Engineer: The site centres on a proline in a loop near the N-terminus of the target, a thioesterase superfamily protein from Pyrobaculum calidifontis.

The target sequence is: MVLRLKVFVPMPFEARYRVYLHHTDAAGIVHFSRLLALVEQAEEDFYASAGVSSIQGIFPRREVYASFTYPLRRGDEVAVRIWAEEVRRRAVKYRFEVFNLTAGVKAAEGYVVGVCVDVKEGKLVAVECPEDFLEAWRRNAPP

The starting design, a 90-residue minibinder, is: NKKEKKKKQKKAKKKLKKAQKDFKKFKEKFKASGGEVSEELGKAAQKMYNSISNLILSRYPNLSDEDKEKLDKMKNSIKAKIQEMQKAAQ

This is the structural model for those sequences.
């Protein structure tokens, strides 16, 4: 392997969101499923920021782990960090952290595993991920 | 309580001032490089980005709106410089 240049990207990828009423239950607290939706939103925003268009929704998430340690409330500012933990030919495992910026504390963390697939004769078949998709994730990984 | 809140605000302001000083030094180093990409400059930029981001993530509520804006602008500036280095390395 010849190491000519190190890829420099602003990493980990981070997106900032505000919690609105539709994210919350009757007590004004974000339901855990809506928190995971913010993580997915950060993933999609990451692809947009990296100019990745090749994955076109064929990246089912096989595994999600999440630990919730502080609530998100209506009106809170939230930051979501994501970065690659493992990038394989057919799969990506990325970690996420969710911060309540209004409170100044981590609210959740975990990981997501997705697998690149194609539909063949009505079945999902694991395939190699597009190279631009994999390269974007490799650039969003700790050294 | 009021004393604890003021203590946190004072600490956050001190850390912001240090970050501003460090960022100014980084900007001078970045300008001196003339846009030349090196491993050392890239590592310094990444470290600066992480330092600013971590300060936001842990102390944002203890900063005034004006100071929040200063911190956000520094983060965006370093992000843009890292992106410049990435483009130049390709």
């Amino acid at each position: 392997m010849v190491l000519r240049l190190k890829v420099f990207v602003p990493m980990p990828f981070e997106a900032r969101y505000r919690v609105y009423l539709h994210h919350t239950d009757a007590a004004g607290i974000v339901h855990f499923s809506r928190l995971l939706a913010l993580v997915e939103q950060a993933e999609e925003d990451f692809y947009a920021s990296a100019g990745v268009s090749s994955i076109q929704g064929i990246f089912p998430r096989r595994e999600v782990y999440a630990s919730f340690t502080y609530p998100l409330r209506r009106g809170d500012e939230v930051a979501v960090r994501i970065w690659a933990e493992e990038v394989r030919r057919r799969a990506v495992k990325y970690r996420f952290e969710v911060f309540n910026l209004t409170a100044g504390v981590k609210a959740a963390e975990g990981y997501v595993v997705g697998v690149c697939v194609d539909v063949k004769e009505g079945k999902l078949v694991a395939v190699e991920c597009p190279e631009d998709f994999l390269e974007a994730w490799r650039r969003n990984a700790p050294p | 309580n009021k004393k604890e809140k003021k203590k946190k605000q004072k600490k956050a302001k001190k850390k912001l001032k240090k970050a501003q000083k460090d960022f100014k030094k980084f900007k001078e180093k970045f300008k001196a490089s003339g846009g030349e990409v090196s491993e050392e400059l890239g590592k310094a930029a990444q470290k600066m980005y992480n330092s600013i981001s971590n300060l936001i993530l842990s102390r944002y509520p203890n900063l005034s709106d004006e100071d929040k804006e200063k911190l956000d602008k520094m983060k965006n500036s370093i992000k843009a410089k890292i992106q410049e280095m990435q483009k130049a390395a390709q």

How do they meet?

Analyst: That proline is target P10. Binder helices 2 and 3 lie against its loop and across strands carrying target E14, R16, R81 and F99. All structures and binding effects here are computed, and would need experiments to confirm them.

Engineer: What happens with Y49I? The binder's tyrosine, on helix 2, rests against target P10.

Analyst: The predicted effect is strongly negative. No reliable binding arrangement emerges, perhaps because a short, branched isoleucine cannot match the tyrosine's reach or polar tip.

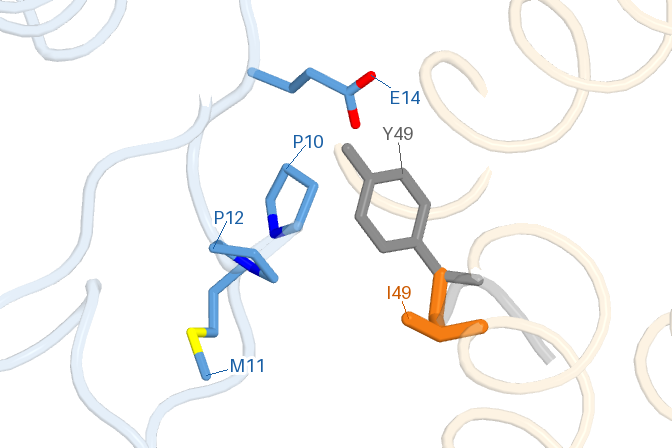
Y49I is laid onto the earlier pose, with the old side chain gray, the new one orange, and target P10, M11, P12 and E14 blue. Throughout, dashed lines are the polar contacts of just the one model drawn; the text goes by what most predictions agree on, which may be fewer bonds.

Engineer: Further along helix 2, N54 hydrogen-bonds to target R81. What about N54D?

Analyst: The modelled interaction gets weaker. The aspartate forms a salt bridge with R81, but contacts shift elsewhere, with binder Y49 leaving target P10 and binder Q46 leaving target M11. These changes do not clearly explain the loss.

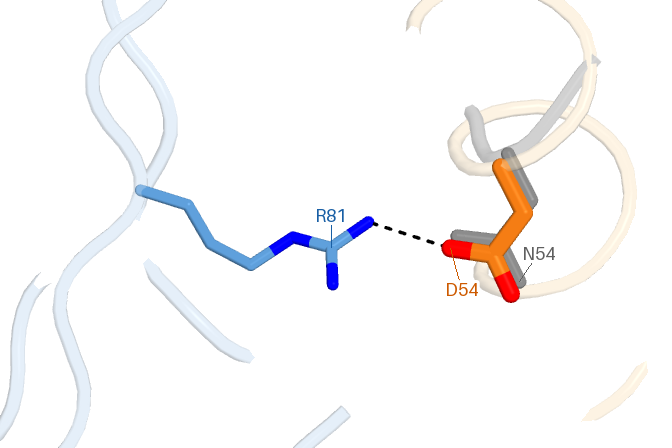
N54D is shown beside target R81.

Engineer: And K79M, where the helix 3 lysine leans on target P10?

Analyst: That substitution is predicted to be neutral, so the start remains the working design. Methionine lies against target M11 instead, suggesting that the lysine's charge is dispensable.

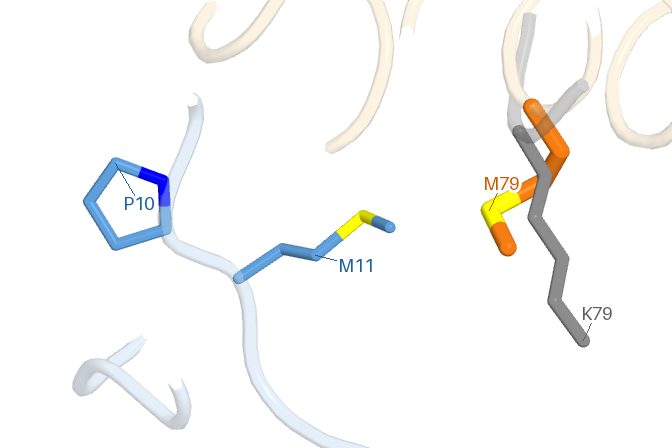
K79M appears with target P10 and M11.

Engineer: Suppose Q46E and Q86N come together. Binder Q46, on helix 2, touches target M11 and hydrogen-bonds to its backbone, while Q86, on helix 3, meets target F8.

Analyst: The modelled interaction stays about the same, and neither is kept. In a shifted pose, E46 touches target P10, while N86 contacts target F8 and V9 and bonds to the V9 backbone. The loop may accept several arrangements, or the two effects may cancel.

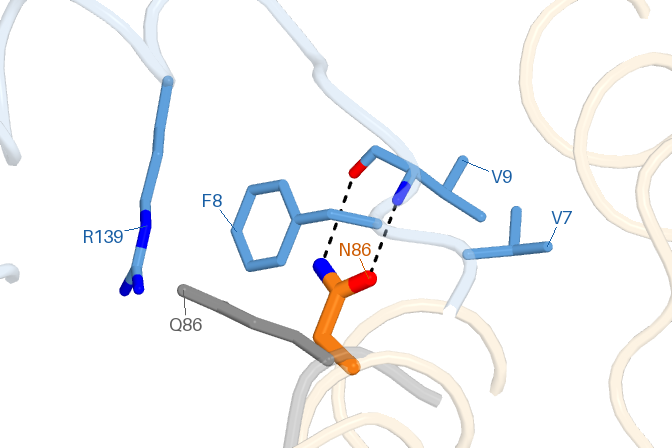
Q86N is shown with target V7, F8, V9 and R139.

Engineer: Binder P61, at the end of helix 2, nestles against the target loop of T102, A103 and G104. How does P61M fare?

Analyst: This variant is expected to be a much weaker binder. It cannot be placed on the target with confidence. Proline's compact, rigid ring probably shapes the helix end and fits that loop better than a long, flexible chain.

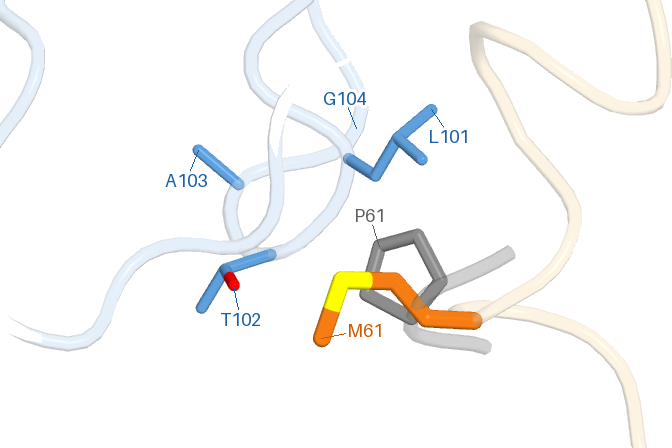
P61M appears beside target L101, T102, A103 and G104.

Engineer: Its neighbour Y60 hydrogen-bonds to target R16. What does Y60E do?

Analyst: It is predicted to be highly deleterious, leaving no dependable pose. Glutamate could pair with arginine in principle, but it may be too short here, and binder D72 already offers R16 a negative charge.

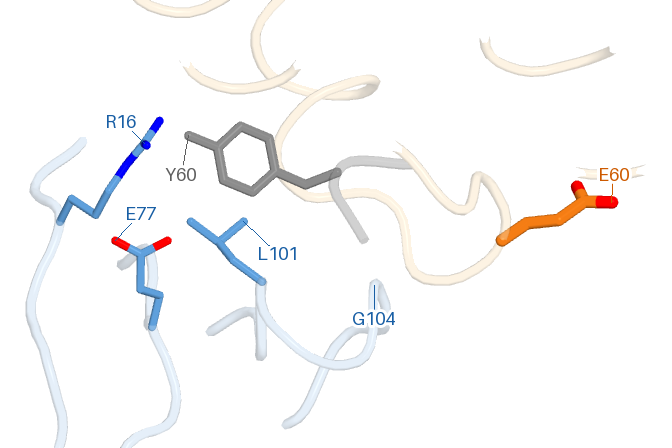
Y60E is overlaid on the earlier pose near target R16, E77, L101 and G104.

Engineer: On helix 3, I82 sits against target F8, V9 and P10. What about I82G?

Analyst: The modelled interaction gets far weaker, and the binding geometry becomes uncertain. Glycine removes a hydrophobic side chain and tends to loosen helices, so both the interface and the fold may suffer.

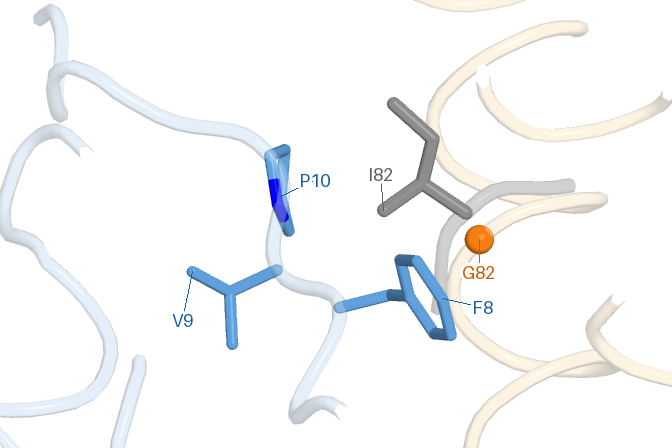
I82G is laid onto the earlier pose beside target F8, V9 and P10.

Engineer: Back at binder Q46, with its bond to the backbone of target M11, what comes of Q46W?

Analyst: The predicted effect is negative. Tryptophan contacts target P10 and P143, but the binder moves, drawing its Y49 and K79 off P10 and its L57 off target R81. The bulky ring seems to fit only at a cost elsewhere.

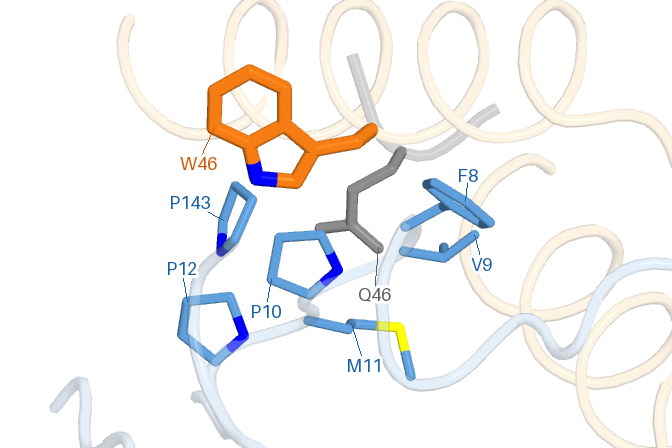
Q46W is shown with the target loop from F8 to P12 and with P143.

Engineer: Take G42P with L57K, both on helix 2. The glycine grazes target F8, and the leucine lies against target R81 and F99.

Analyst: Together they are predicted to be severely deleterious, with no convincing complex. Proline could disrupt the helix, and lysine could be repelled by R81, but the pair does not separate those causes.

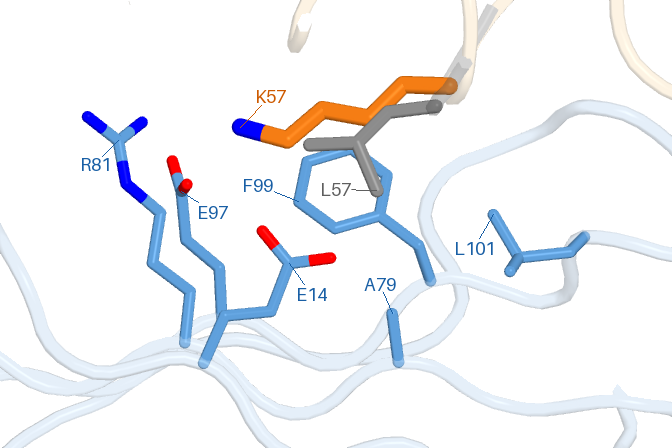
L57K appears among target residues including E14, R81 and F99.

Engineer: What about L57H alone, replacing that same leucine against R81 and F99?

Analyst: The modelled interaction gets stronger, and this variant becomes the working design. Histidine keeps those contacts, and also touches and hydrogen-bonds to target E14. A flat ring with polar nitrogens plausibly suits this partly aromatic, partly charged patch. Elsewhere, binder I56 gains target L101 and binder N50 gains target P143, while binder Q46 moves its backbone bond to target P10.

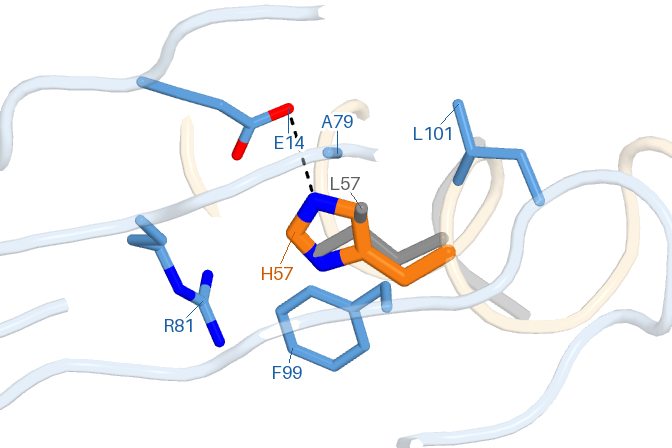
L57H is shown with target E14, A79, R81, F99 and L101.

Engineer: On that background, binder Y49 contacts target M11, and S58, also on helix 2, just brushes target G104. How do Y49R and S58G fare together?

Analyst: Their predicted effect is very negative, and no trustworthy pose remains. Arginine may suit the nonpolar loop poorly, and glycine may destabilize the helix. Either could be responsible.

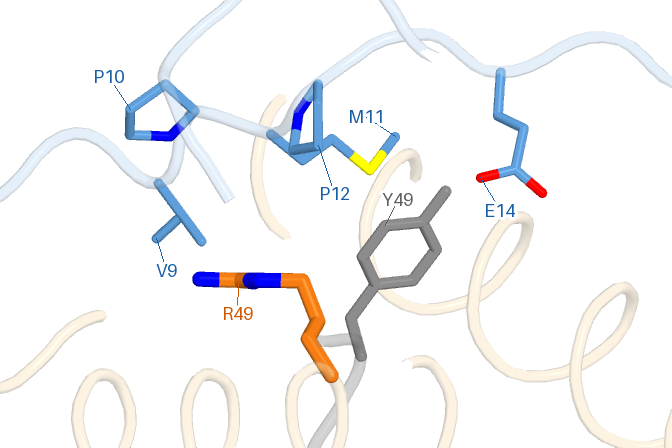
Y49R is overlaid on the earlier pose with target V9, P10, M11, P12 and E14.

Engineer: And E39R with Y60G? Binder E39, early in helix 2, only skims target L5 and V7, while Y60 still bonds to target R16.

Analyst: That variant is expected to be a far weaker binder. Its placement is unresolved. Losing the tyrosine would fit the Y60E result, though the charge reversal at binder position 39 may contribute.

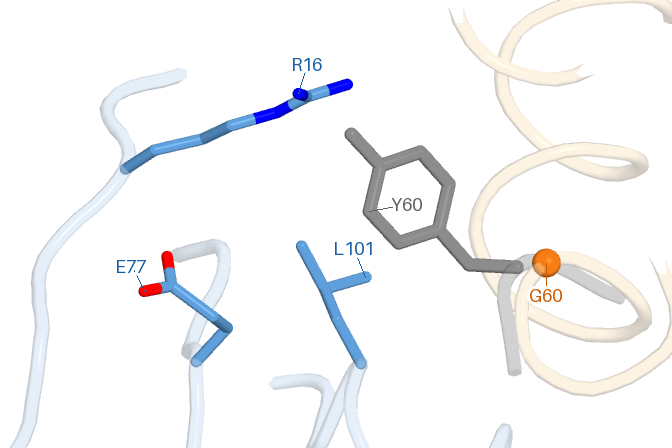
Y60G appears with target R16, E77 and L101.

Engineer: What does Y49F do, taking just the hydroxyl off the tyrosine that touches target M11?

Analyst: It is predicted to be strongly deleterious, with no well-defined complex. An aromatic ring alone is apparently insufficient, and all the replacements here are consistent with a need for tyrosine itself. The contacts do not explain why, since they show no hydrogen bond from its hydroxyl to the target.

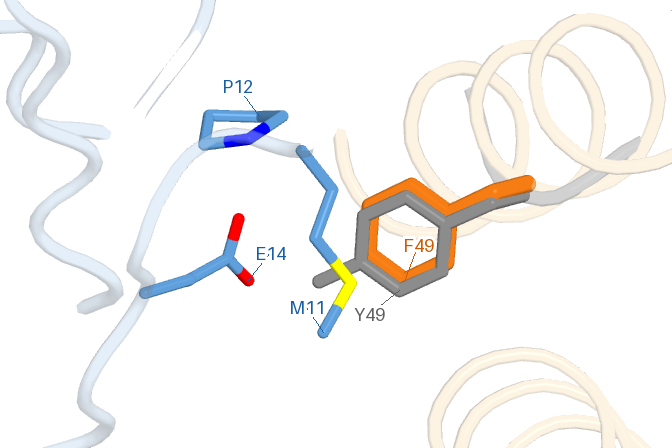
Y49F is laid onto the earlier pose near target M11, P12 and E14.

Engineer: Binder H57 bonds to target E14 and rests against R81 and F99. What happens with H57Q?

Analyst: The modelled interaction gets much weaker. Glutamine still touches F99 and hydrogen-bonds to R81, but loses E14 and the packing against R81. Since leucine also provides that packing, filling this patch probably matters alongside polarity.

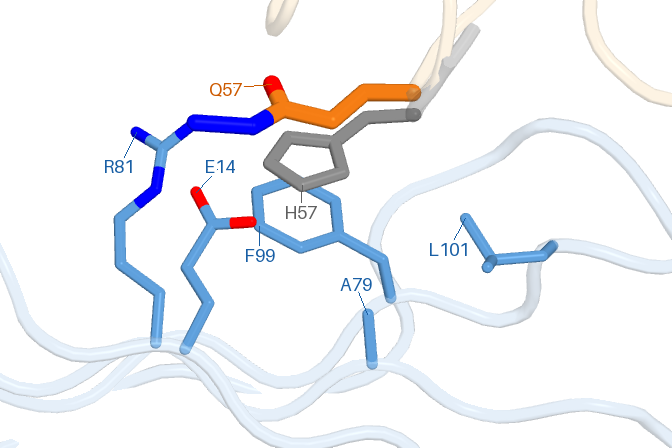
H57Q is shown among target E14, A79, R81, F99 and L101.

Engineer: Suppose H57N replaces the same histidine, together with S53Q, a helix turn away, where the serine now has only slight contact with target R81.

Analyst: The predicted effect is heavily negative, and the binder finds no clear position. Asparagine may be too small to span the histidine's patch, or glutamine may crowd it.

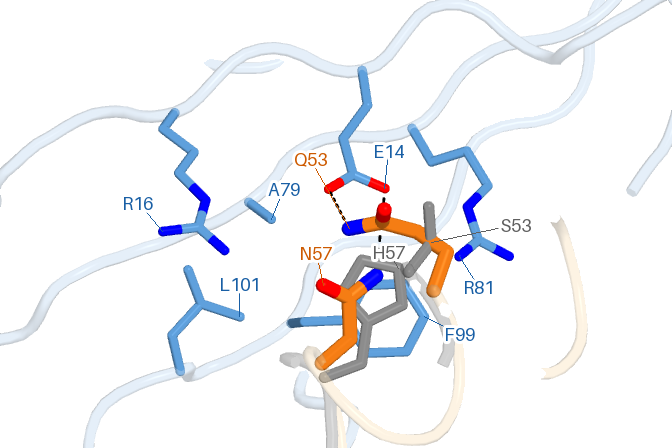
H57N and S53Q appear with target residues including E14, R16, R81 and F99.

Engineer: How about S38T with Q46H? Binder S38 lies in a loop without a lasting target contact, and Q46 bonds to the backbone of target P10.

Analyst: The pair is predicted to be beneficial, and both join the working design. H46 settles against target P10, P12 and A141, and T38 grazes target V7, although binder I82 loses target V9. A modest ring may fit among the prolines more easily than tryptophan does, but neither substitution is tested alone, so the gain belongs to the pair.

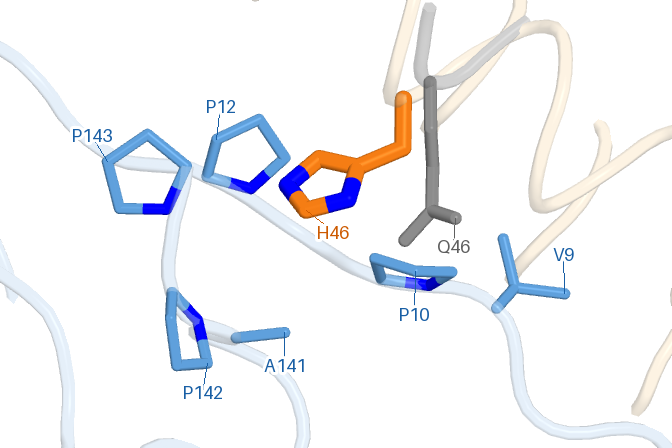
Q46H is shown with target V9, P10, P12, A141, P142 and P143.

Engineer: Binder Q86 now lies against target M11 and R139. What does Q86E do?

Analyst: This variant is expected to be a weaker binder, so glutamine stays. Glutamate touches target F8 instead and forms no salt bridge with R139, while binder H46 gains a bond to the backbone of target P10. A charge beside this hydrophobic loop may cost more than an uncharged amide.

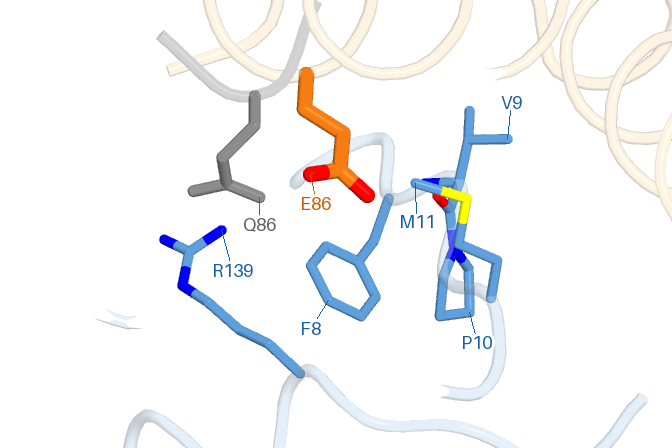
Q86E appears with target F8, V9, P10, M11 and R139.

Engineer: Which design comes out best overall?

Analyst: The one carrying S38T, Q46H and L57H. It is expected to be a much stronger binder than the start, and its interface is confidently predicted.

Its sequence is: NKKEKKKKQKKAKKKLKKAQKDFKKFKEKFKASGGEVTEELGKAAHKMYNSISNLIHSRYPNLSDEDKEKLDKMKNSIKAKIQEMQKAAQ

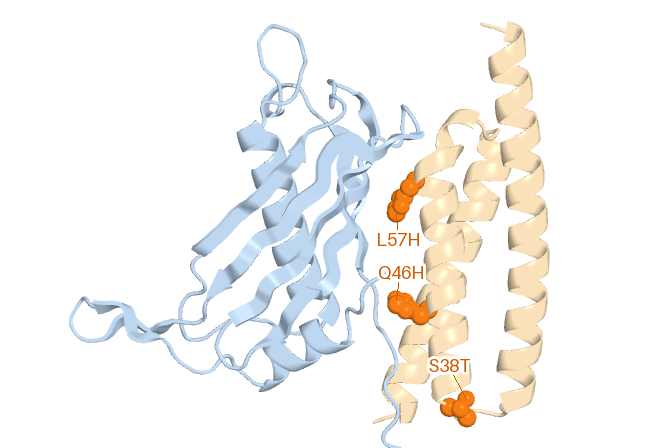
The whole final complex shows the target in pale blue and the binder in pale orange, with side chains that differ from the start as orange spheres.

Engineer: So what does this target want from a binder?

Analyst: The predictions favor close packing on the target loop from V9 to P12, with tyrosine at binder position 49, a hydrophobic side chain such as isoleucine at 82, and an uncharged amide at 86. Histidine at 46 is favored in company with threonine at 38, while 79 accepts lysine or methionine.

Across the strands, they favor histidine at binder 57 against target E14, R81 and F99, asparagine at 54 facing R81, and tyrosine at 60 reaching target R16, with proline at 61 meeting the adjacent target loop. Salt bridges from binder D72 to target R16 and binder K75 to target E14 persist, though no variant tests them.

They disfavor replacing binder Y49, Y60 or P61, stripping I82 to glycine, or putting tryptophan at 46 or an amide at 57. They also disfavor acidic side chains at 54, 60 and 86, even though each has a target arginine nearby.